# Shaping a minibinder against a Sulfuriferula ferredoxin-type protein

The target is a 2Fe-2S ferredoxin-type domain-containing protein from Sulfuriferula, possibly a single domain of it.

Target sequence: MCEVFAMGNVSFVGMKLPDRIQVDVDHDAGGSLLDLAREHRIPLPCDCMRGNCGACAVKVAPLRCETSMIRLSARERYLLLTAGKISKVQYHADSLPDHPPLWRLACEYQVADEKIMVAF

The site spans target strand residues, including K59, A61, M117 and A119, loops around L63 and P100, and a helix bearing V89. The 91-residue binder meets it with helices 1 and 3.

Starting binder: NEEEEEEEEEILLEEMILWRKLLQLVRMIAKIMTSEEEGKRLLRMAIKKLKKQFIERQGIDGETFDEWYMMLRSLLRQLIKEKKEKLQEQQ

Predicted complex (target, then binder):
């Protein structure tokens, strides 16, 4: 069953940690995923503050059943492409499906009233 | 060139469809199971079978499948935990 959420939730999953840390964060919509992670002391492998690098790239999986087509800014697409996270086909597409999990820059991802899972 | 781009687009579409099937599977397993270990076992078996079939046809990155497994396992754990909490509240 697919659920509609009135407020946002992010489940952070540390992919490289032995016990895998799963932290569920409820939040009001607004702000970046990077800001949210830092507020909750989630150790994203990122020291980029202002999108100068692809080091803050994380996989984002919306947990709803429906796939949405999303548009990434030219800057985000460029940084993800040069970091090897998306292909040339994905780079040139007008929009991308948000399933399967899509690489996003945590500093560019605006959290919303949805439930997502983030793997880092 | 155009043939390579069409081939990649087909692969991307198949990955999207596979992921949606796996999401539906995880939600179904969570609906019928209360044991995280048994649910995890069923998920691992399904992913292993689909990974084998998909790699033989499309050559998807093994690292990508491992990542998907970890995310889906985490979702399964969350859904089973939420179901257990709901049942306790109904007591």
């Amino acid at each position: 069953m697919c659920e509609v959420f009135a407020m946002g939730n992010v489940s952070f999953v540390g992919m490289k940690l032995p016990d895998r840390i799963q932290v569920d964060v409820d939040h009001d919509a607004g702000g970046s995923l990077l800001d949210l992670a830092r507020e909750h002391r989630i150790p994203l492998p990122c020291d980029c503050m202002r999108g100068n690098c692809g080091a803050c790239a994380v996989k984002v999986a919306p947990l709803r059943c429906e796939t949405s087509m999303i548009r990434l800014s030219a800057r985000e697409r460029y940084l993800l492409l040069t970091a090897g996270k998306i292909s040339k086909v994905q780079y040139h597409a007008d929009s991308l499906p948000d399933h399967p999990p899509l690489w996003r820059l945590a500093c560019e991802y605006q959290v919303a009233d949805e439930k997502i899972m983030v793997a880092f | 060139n155009e043939e390579e781009e069409e081939e990649e687009e087909e692969i991307l579409l198949e990955e999207m469809i596979l992921w949606r099937k796996l999401l539906q599977l995880v939600r179904m397993i969570a609906k019928i199971m209360t044991s995280e270990e048994e649910g995890k076992r069923l998920l691992r078996m399904a992913i292993k079978k689909l990974k084998k079939q998909f790699i033989e046809r499309q050559g998807i990155d093994g690292e990508t499948f491992d990542e998907w497994y970890m995310m889906l396992r985490s979702l399964l754990r969350q859904l089973i935990k939420e179901k257990k909490e709901k049942l306790q509240e109904q007591q």

All structures and binding effects described here are computed, and none is measured. Each variant is built from and compared with the template, the best design so far. Substitutions are always in the binder, and target residues are marked as such.

## 1. E5Y, R27W and W68M

How does the starting design respond to these substitutions?

Prediction: The modelled interface deteriorates sharply. M68 loses the contacts W68 makes with target P100 and P101. W27 keeps the hydrogen bond to the target's L63 backbone and adds target C2, E3 and F5, while Y5 still meets target V89. Losing the ring at 68 is a plausible cause, though it is not tested alone.

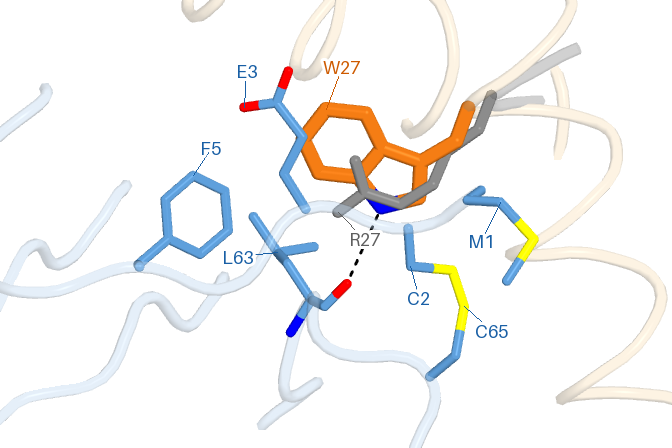
R27W beside target C2, E3, F5 and L63, with the old side chain gray, the new one orange and target residues blue. In every panel, a dashed line is a polar contact in that particular model; the description keeps to bonds found in a majority of the models.

## 2. E5I, L23Y and W68L

What happens with leucine at 68 and these helix 1 changes?

Prediction: The variant comes out far behind. Y23 gains hydrogen bonds to the target backbone at L63 and R64, but I5 only grazes target V89, and L68 retains target P101 without P100. Aromatic faces stack well against proline rings, which leucine may be unable to imitate.

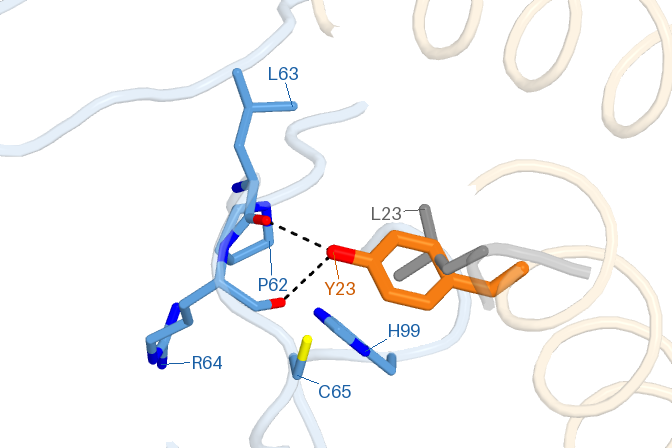
L23Y beside target L63, R64 and C65.

## 3. E5D, L12H and R77Q

Does this set alter the picture?

Prediction: It is predicted to be harmless, and the template stays. D5 still rests on target V89, and H12, like leucine, only brushes the target. Q77 drops arginine's hydrogen bond to target Q22, suggesting that this bond is dispensable.

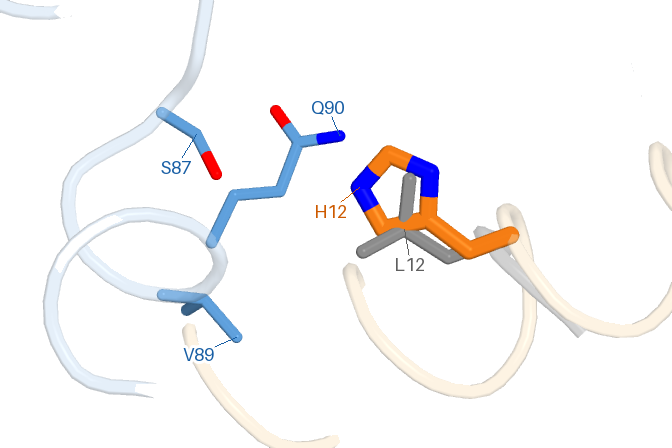
L12H near target S87, V89 and Q90.

## 4. R20W, E67T and M71L

What follows when two charges go and leucine takes position 71?

Prediction: The variant comes out about level and is not adopted. W20 loses the hydrogen bond to the target's C65 backbone, and T67 the salt bridge to target K59. L71 preserves hydrophobic contact with target P101, M117 and A119. Neither polar link seems essential, although new packing by binder L75 and L79 may compensate.

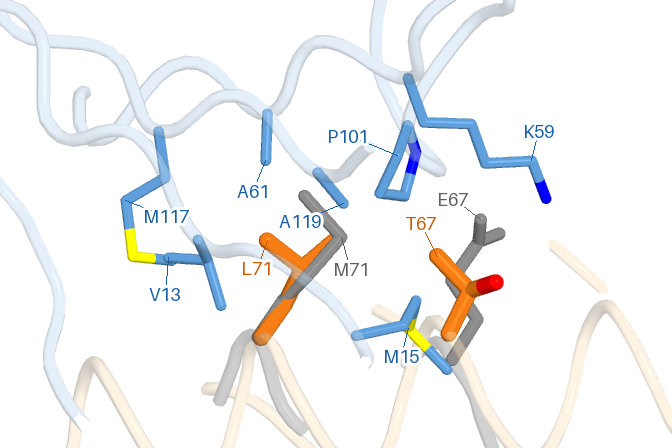
M71L and E67T among target K59, P101, M117 and A119.

## 5. E15S, R73H and R77L

How much do these charged side chains matter?

Prediction: The modelled interface holds steady, leaving the template in place. S15 meets target P100 as glutamate does. H73 removes a positive charge near target R20, while L77 gives up the bond to target Q22. These effects may be small or may cancel.

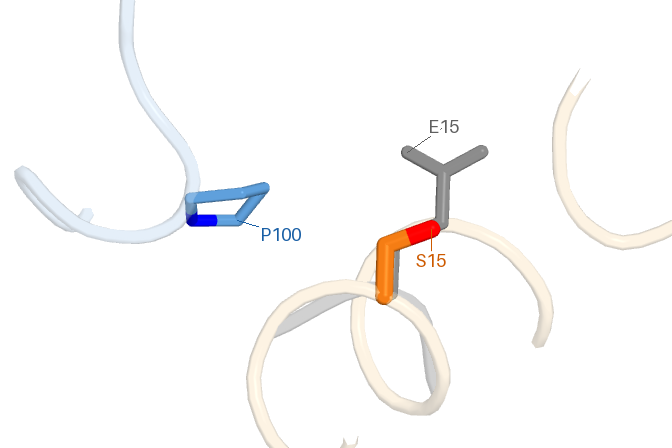
E15S beside target P100.

## 6. W68F, M71S and R77E

How do smaller side chains along helix 3 fare?

Prediction: They are disfavored by the calculation. F68 keeps target P100 and P101, but S71 retains only target M117, losing methionine's reach to target A61, P101 and A119. E77 leaves target Q22, and the binder shifts. Serine is probably too small and polar for this hydrophobic patch.

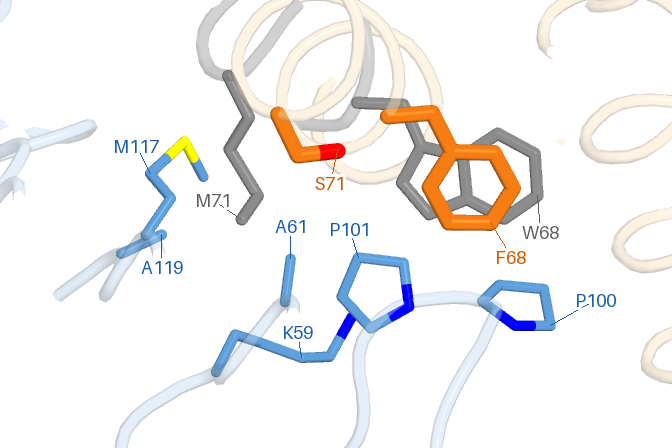
M71S and W68F facing target A61, P100, P101, M117 and A119.

## 7. E15P, E67N and R77E

What does this combination do?

Prediction: The variant is predicted to bind worse. N67 loses the salt bridge to target K59, and E77 the bond to target Q22. P15 still meets target P100, yet binder E5 and E8 release target V89. Since variant 4 tolerates losing that bridge, proline distorting helix 1 is a reasonable suspect.

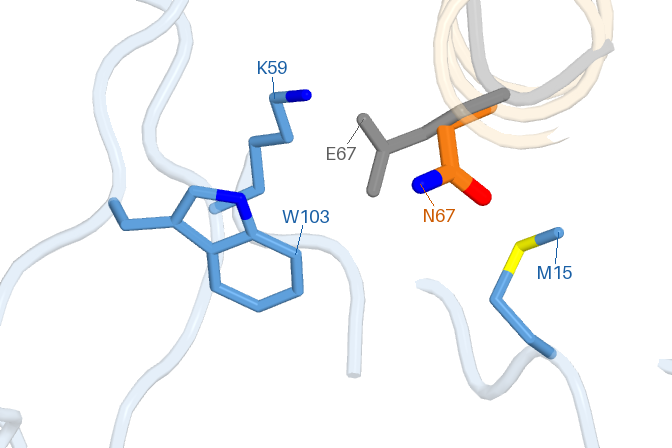
E67N near target M15, K59 and W103.

## 8. L12Q, W19R and R20V

What comes of reworking the middle of helix 1?

Prediction: The calculation strongly disfavors it and cannot place the binder reliably. In the template, W19 lies against target H99, P100 and P101. Other variants tolerate changes at 12 and 20, so losing tryptophan's broad ring is the likeliest explanation.

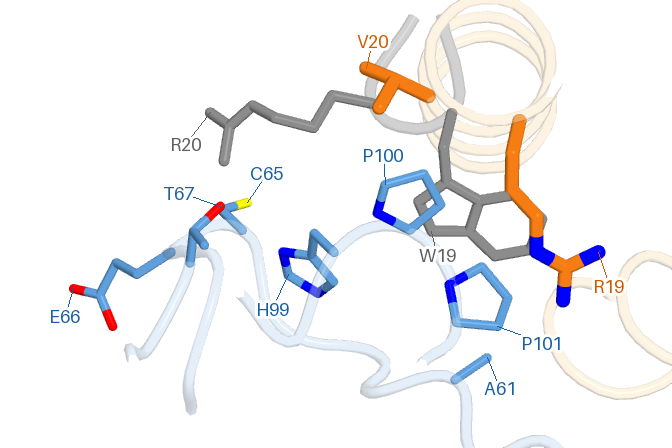
W19R and R20V with target C65, H99, P100 and P101.

## 9. R27Y, M71I and S74N

Where does this trio land?

Prediction: It comes out ahead and becomes the template. Y27 keeps the hydrogen bond to the target's L63 backbone while adding contact with target C2, E3 and C65. I71 covers the same residues as methionine, and N74 trades a backbone hydrogen bond with target Q22 for contact with target V13. The added packing may explain the gain, but no single substitution can claim it.

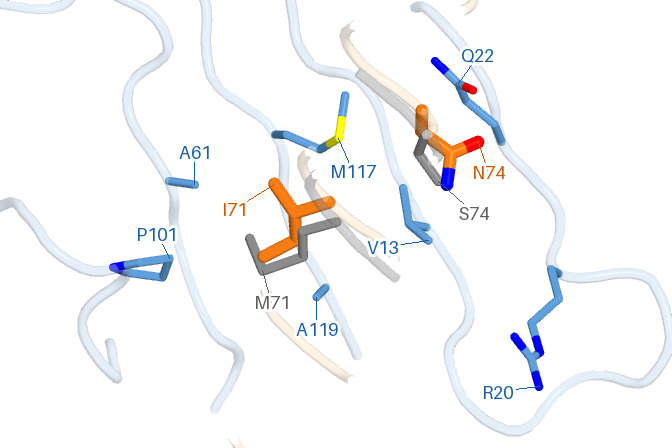
M71I and S74N among target V13, Q22, A61 and M117.

## 10. L12K, W19K and R20Y

How does the new template take these helix 1 substitutions?

Prediction: The variant is predicted to bind far worse, and its position on the target is too uncertain to read contacts from. L12 and R20 only skim the target in the template, so suspicion again falls on replacing W19 with a flexible, charged chain beside the target's prolines.

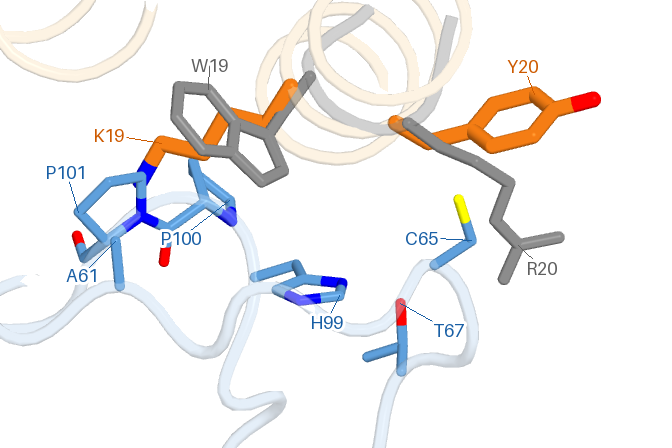
R20Y and W19K, overlaid on the earlier design's pose, near target C65, H99, P100 and P101.

## 11. E9P, Y27W and E82Y

What is the effect of a proline and two aromatic substitutions?

Prediction: The modelled interface deteriorates greatly. W27 keeps the bond to target L63 and reaches target F5, but leaves target C65. Y82 also meets target F5 and removes a like-charge pairing with target E3. These contacts hardly explain the loss. P9, which makes no lasting contact, may disrupt helix 1.

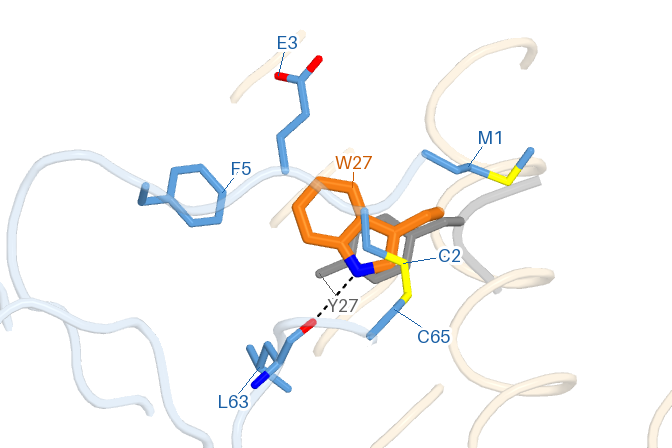
Y27W beside target C2, E3, F5, L63 and C65.

## 12. W68F, M70F and I71F

What does a cluster of phenylalanines do on helix 3?

Prediction: The modelled interface improves, and all three substitutions enter the template. F68 maintains contact with target P100 and P101. F70 moves from target M15 to target V13 and A119, while F71 adds target K59 to isoleucine's contacts. Binder W19 also gains target A61. Together, the flat rings appear to cover the hydrophobic strand surface more fully.

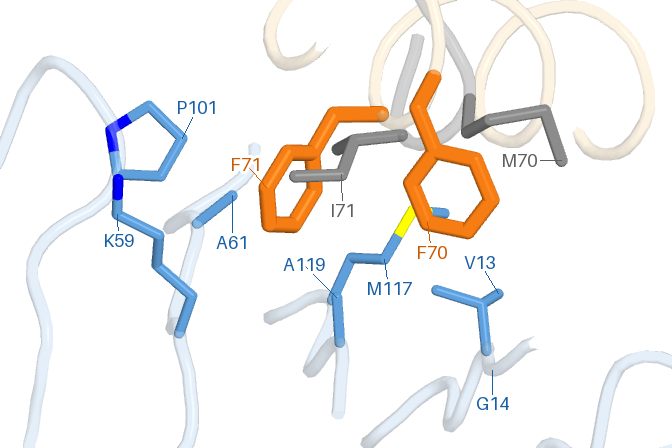
I71F and M70F against target V13, K59, A61, M117 and A119.

## 13. E8D, E9R and E67K

What if one glutamate is shortened and two reverse their charge?

Prediction: The variant falls far behind. D8 loses the hydrogen bond to target S87, positions 8 and 9 both release target V89, and the binder moves. K67 forfeits the salt bridge to target K59 and may repel that lysine, which the tolerated threonine would not.

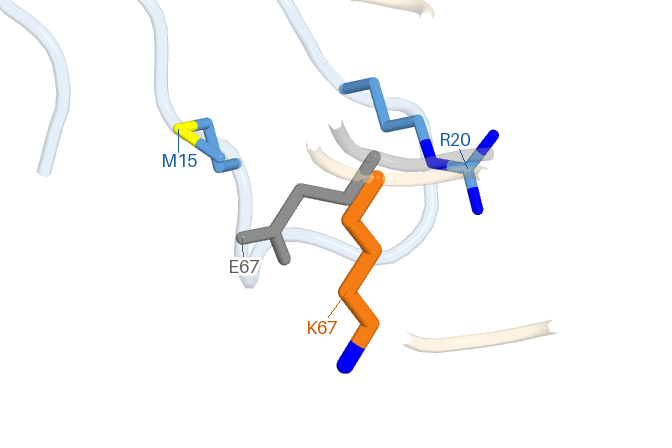
E67K near target M15 and R20, with the old binder overlaid on the new pose.

## 14. E15A, R20K and I55M

Do these changes to helices 1 and 2 register?

Prediction: They are predicted to be harmless, but are not carried forward. A15, like glutamate, only skims target P100, and position 55 stays off the interface. K20 gains a hydrogen bond to target T67 while binder Y27 loses target C2, with little net effect.

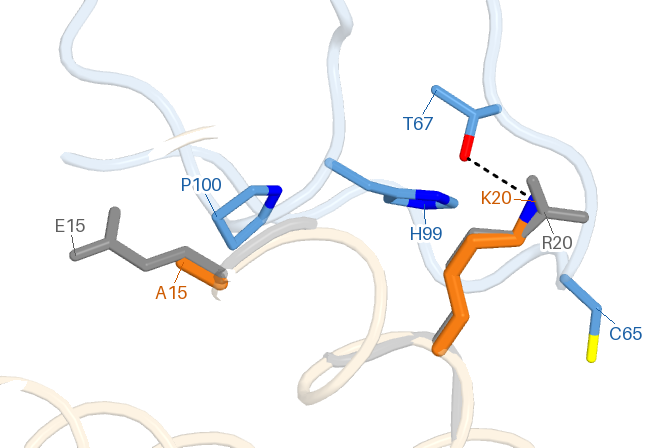
R20K and E15A near target C65, T67, H99 and P100.

## 15. Y27F, F71W and R77K

How do these chemically conservative swaps fare?

Prediction: The variant is predicted to bind worse. Lacking tyrosine's hydroxyl, F27 touches target L63 without hydrogen bonding to it. W71 adds target V60 and V118, and K77 has no stable partner. The missing bond or tryptophan's bulk may outweigh the wider contact.

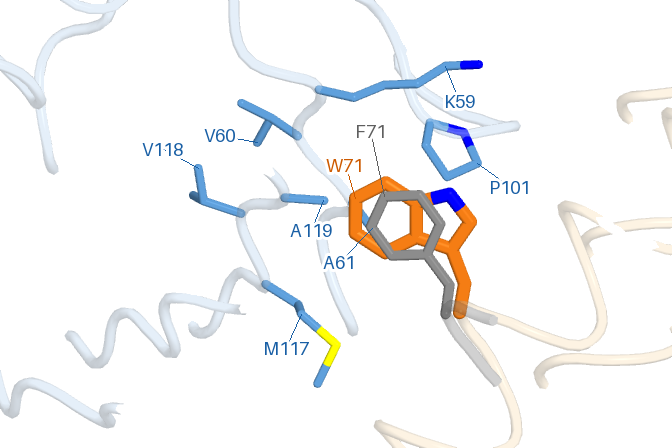
F71W among target K59, V60, A61, M117 and V118.

## 16. E8I, W19F and E67F

What results from hydrophobic replacements at these positions?

Prediction: The set is strongly disfavored by the calculation. I8 loses the bond to target S87, and F19 keeps the target's proline loop but loses target A61. F67 exchanges its salt bridge for broad contact including target V13, M117 and A119. The binder shifts, perhaps because F67 competes for surface that F70 and F71 already occupy.

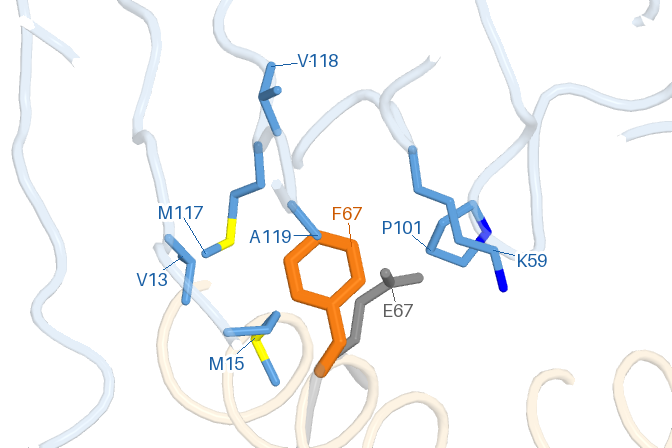
E67F near target V13, M15, K59 and M117, with the old binder superimposed on the new pose.

## 17. E15I, F70M and Q78H

What happens when methionine returns to 70 in this company?

Prediction: The combination is predicted to be very harmful. M70 leaves target V13 and A119 for target M15 and R20. H78 loses the hydrogen bond to target S11 and settles against target L63 and K115, while I15 remains marginal. The binder repositions, suggesting that F70, Q78 or both help align helix 3.

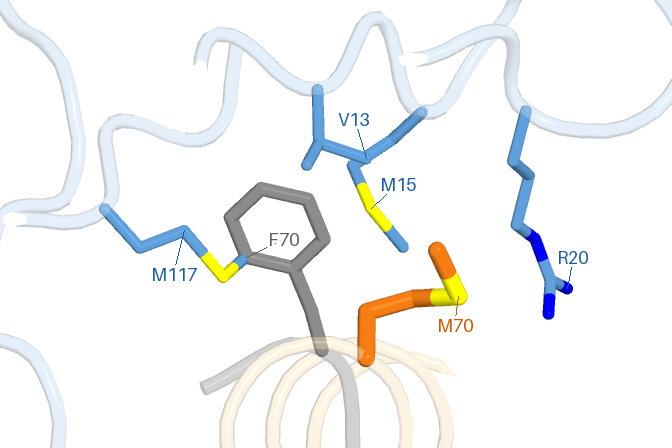
F70M near target V13, M15, R20 and M117, with the old binder placed on the new pose.

## 18. E15T, Y27L and F71M

How do nonaromatic side chains at 27 and 71 compare, alongside threonine at 15?

Prediction: The variant comes out far behind. L27 loses the bond to target L63 and scarcely reaches target C2 and C65. M71 gives up target K59 and A61. T15 gains firmer contact with target P100, apparently too little to offset the missing rings.

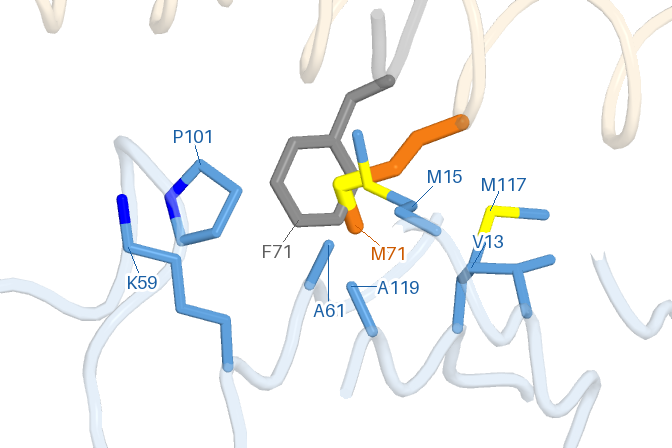
F71M facing target K59, A61, P101, M117 and A119.

## The resulting design and what the target wants

Variant 12 is the best overall and is predicted to bind far better than the start, with a confidently modelled interface. It carries R27Y, W68F, M70F, M71F and S74N.

Final binder: NEEEEEEEEEILLEEMILWRKLLQLVYMIAKIMTSEEEGKRLLRMAIKKLKKQFIERQGIDGETFDEFYFFLRNLLRQLIKEKKEKLQEQQ

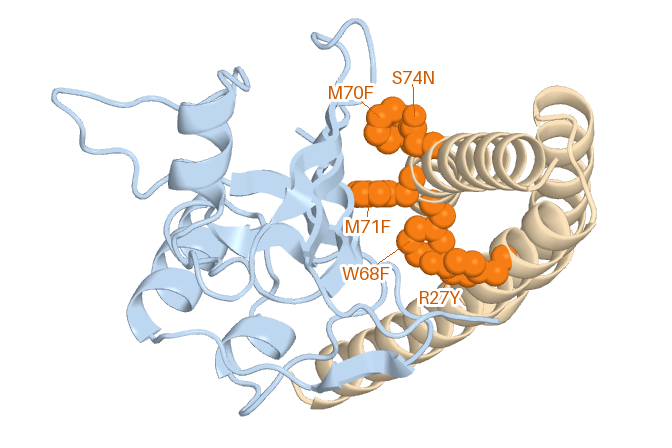
The whole final complex, with the target pale blue, the binder pale orange and side chains that differ from the start as orange spheres.

Because substitutions come in groups, the preferences at each position are inferences. The predictions favor an aromatic core: W19 and a ring at 68 against target P100 and P101, with phenylalanines at 70 and 71 over the hydrophobic strands. At 27 they favor tyrosine, which combines contact with target C65 and a hydrogen bond to the target's L63 backbone.

Around this core, the favored design keeps E8 bonded to target S87, Q78 to target S11 and E67 paired with target K59, although threonine at 67 is tolerated in one setting. Binder positions 12, 15, 20, 73 and 77 accept some variation. The predictions argue against prolines in helix 1, positive charge at 19 or 67, a small polar residue at 71, and gaining new contacts at the expense of established ones.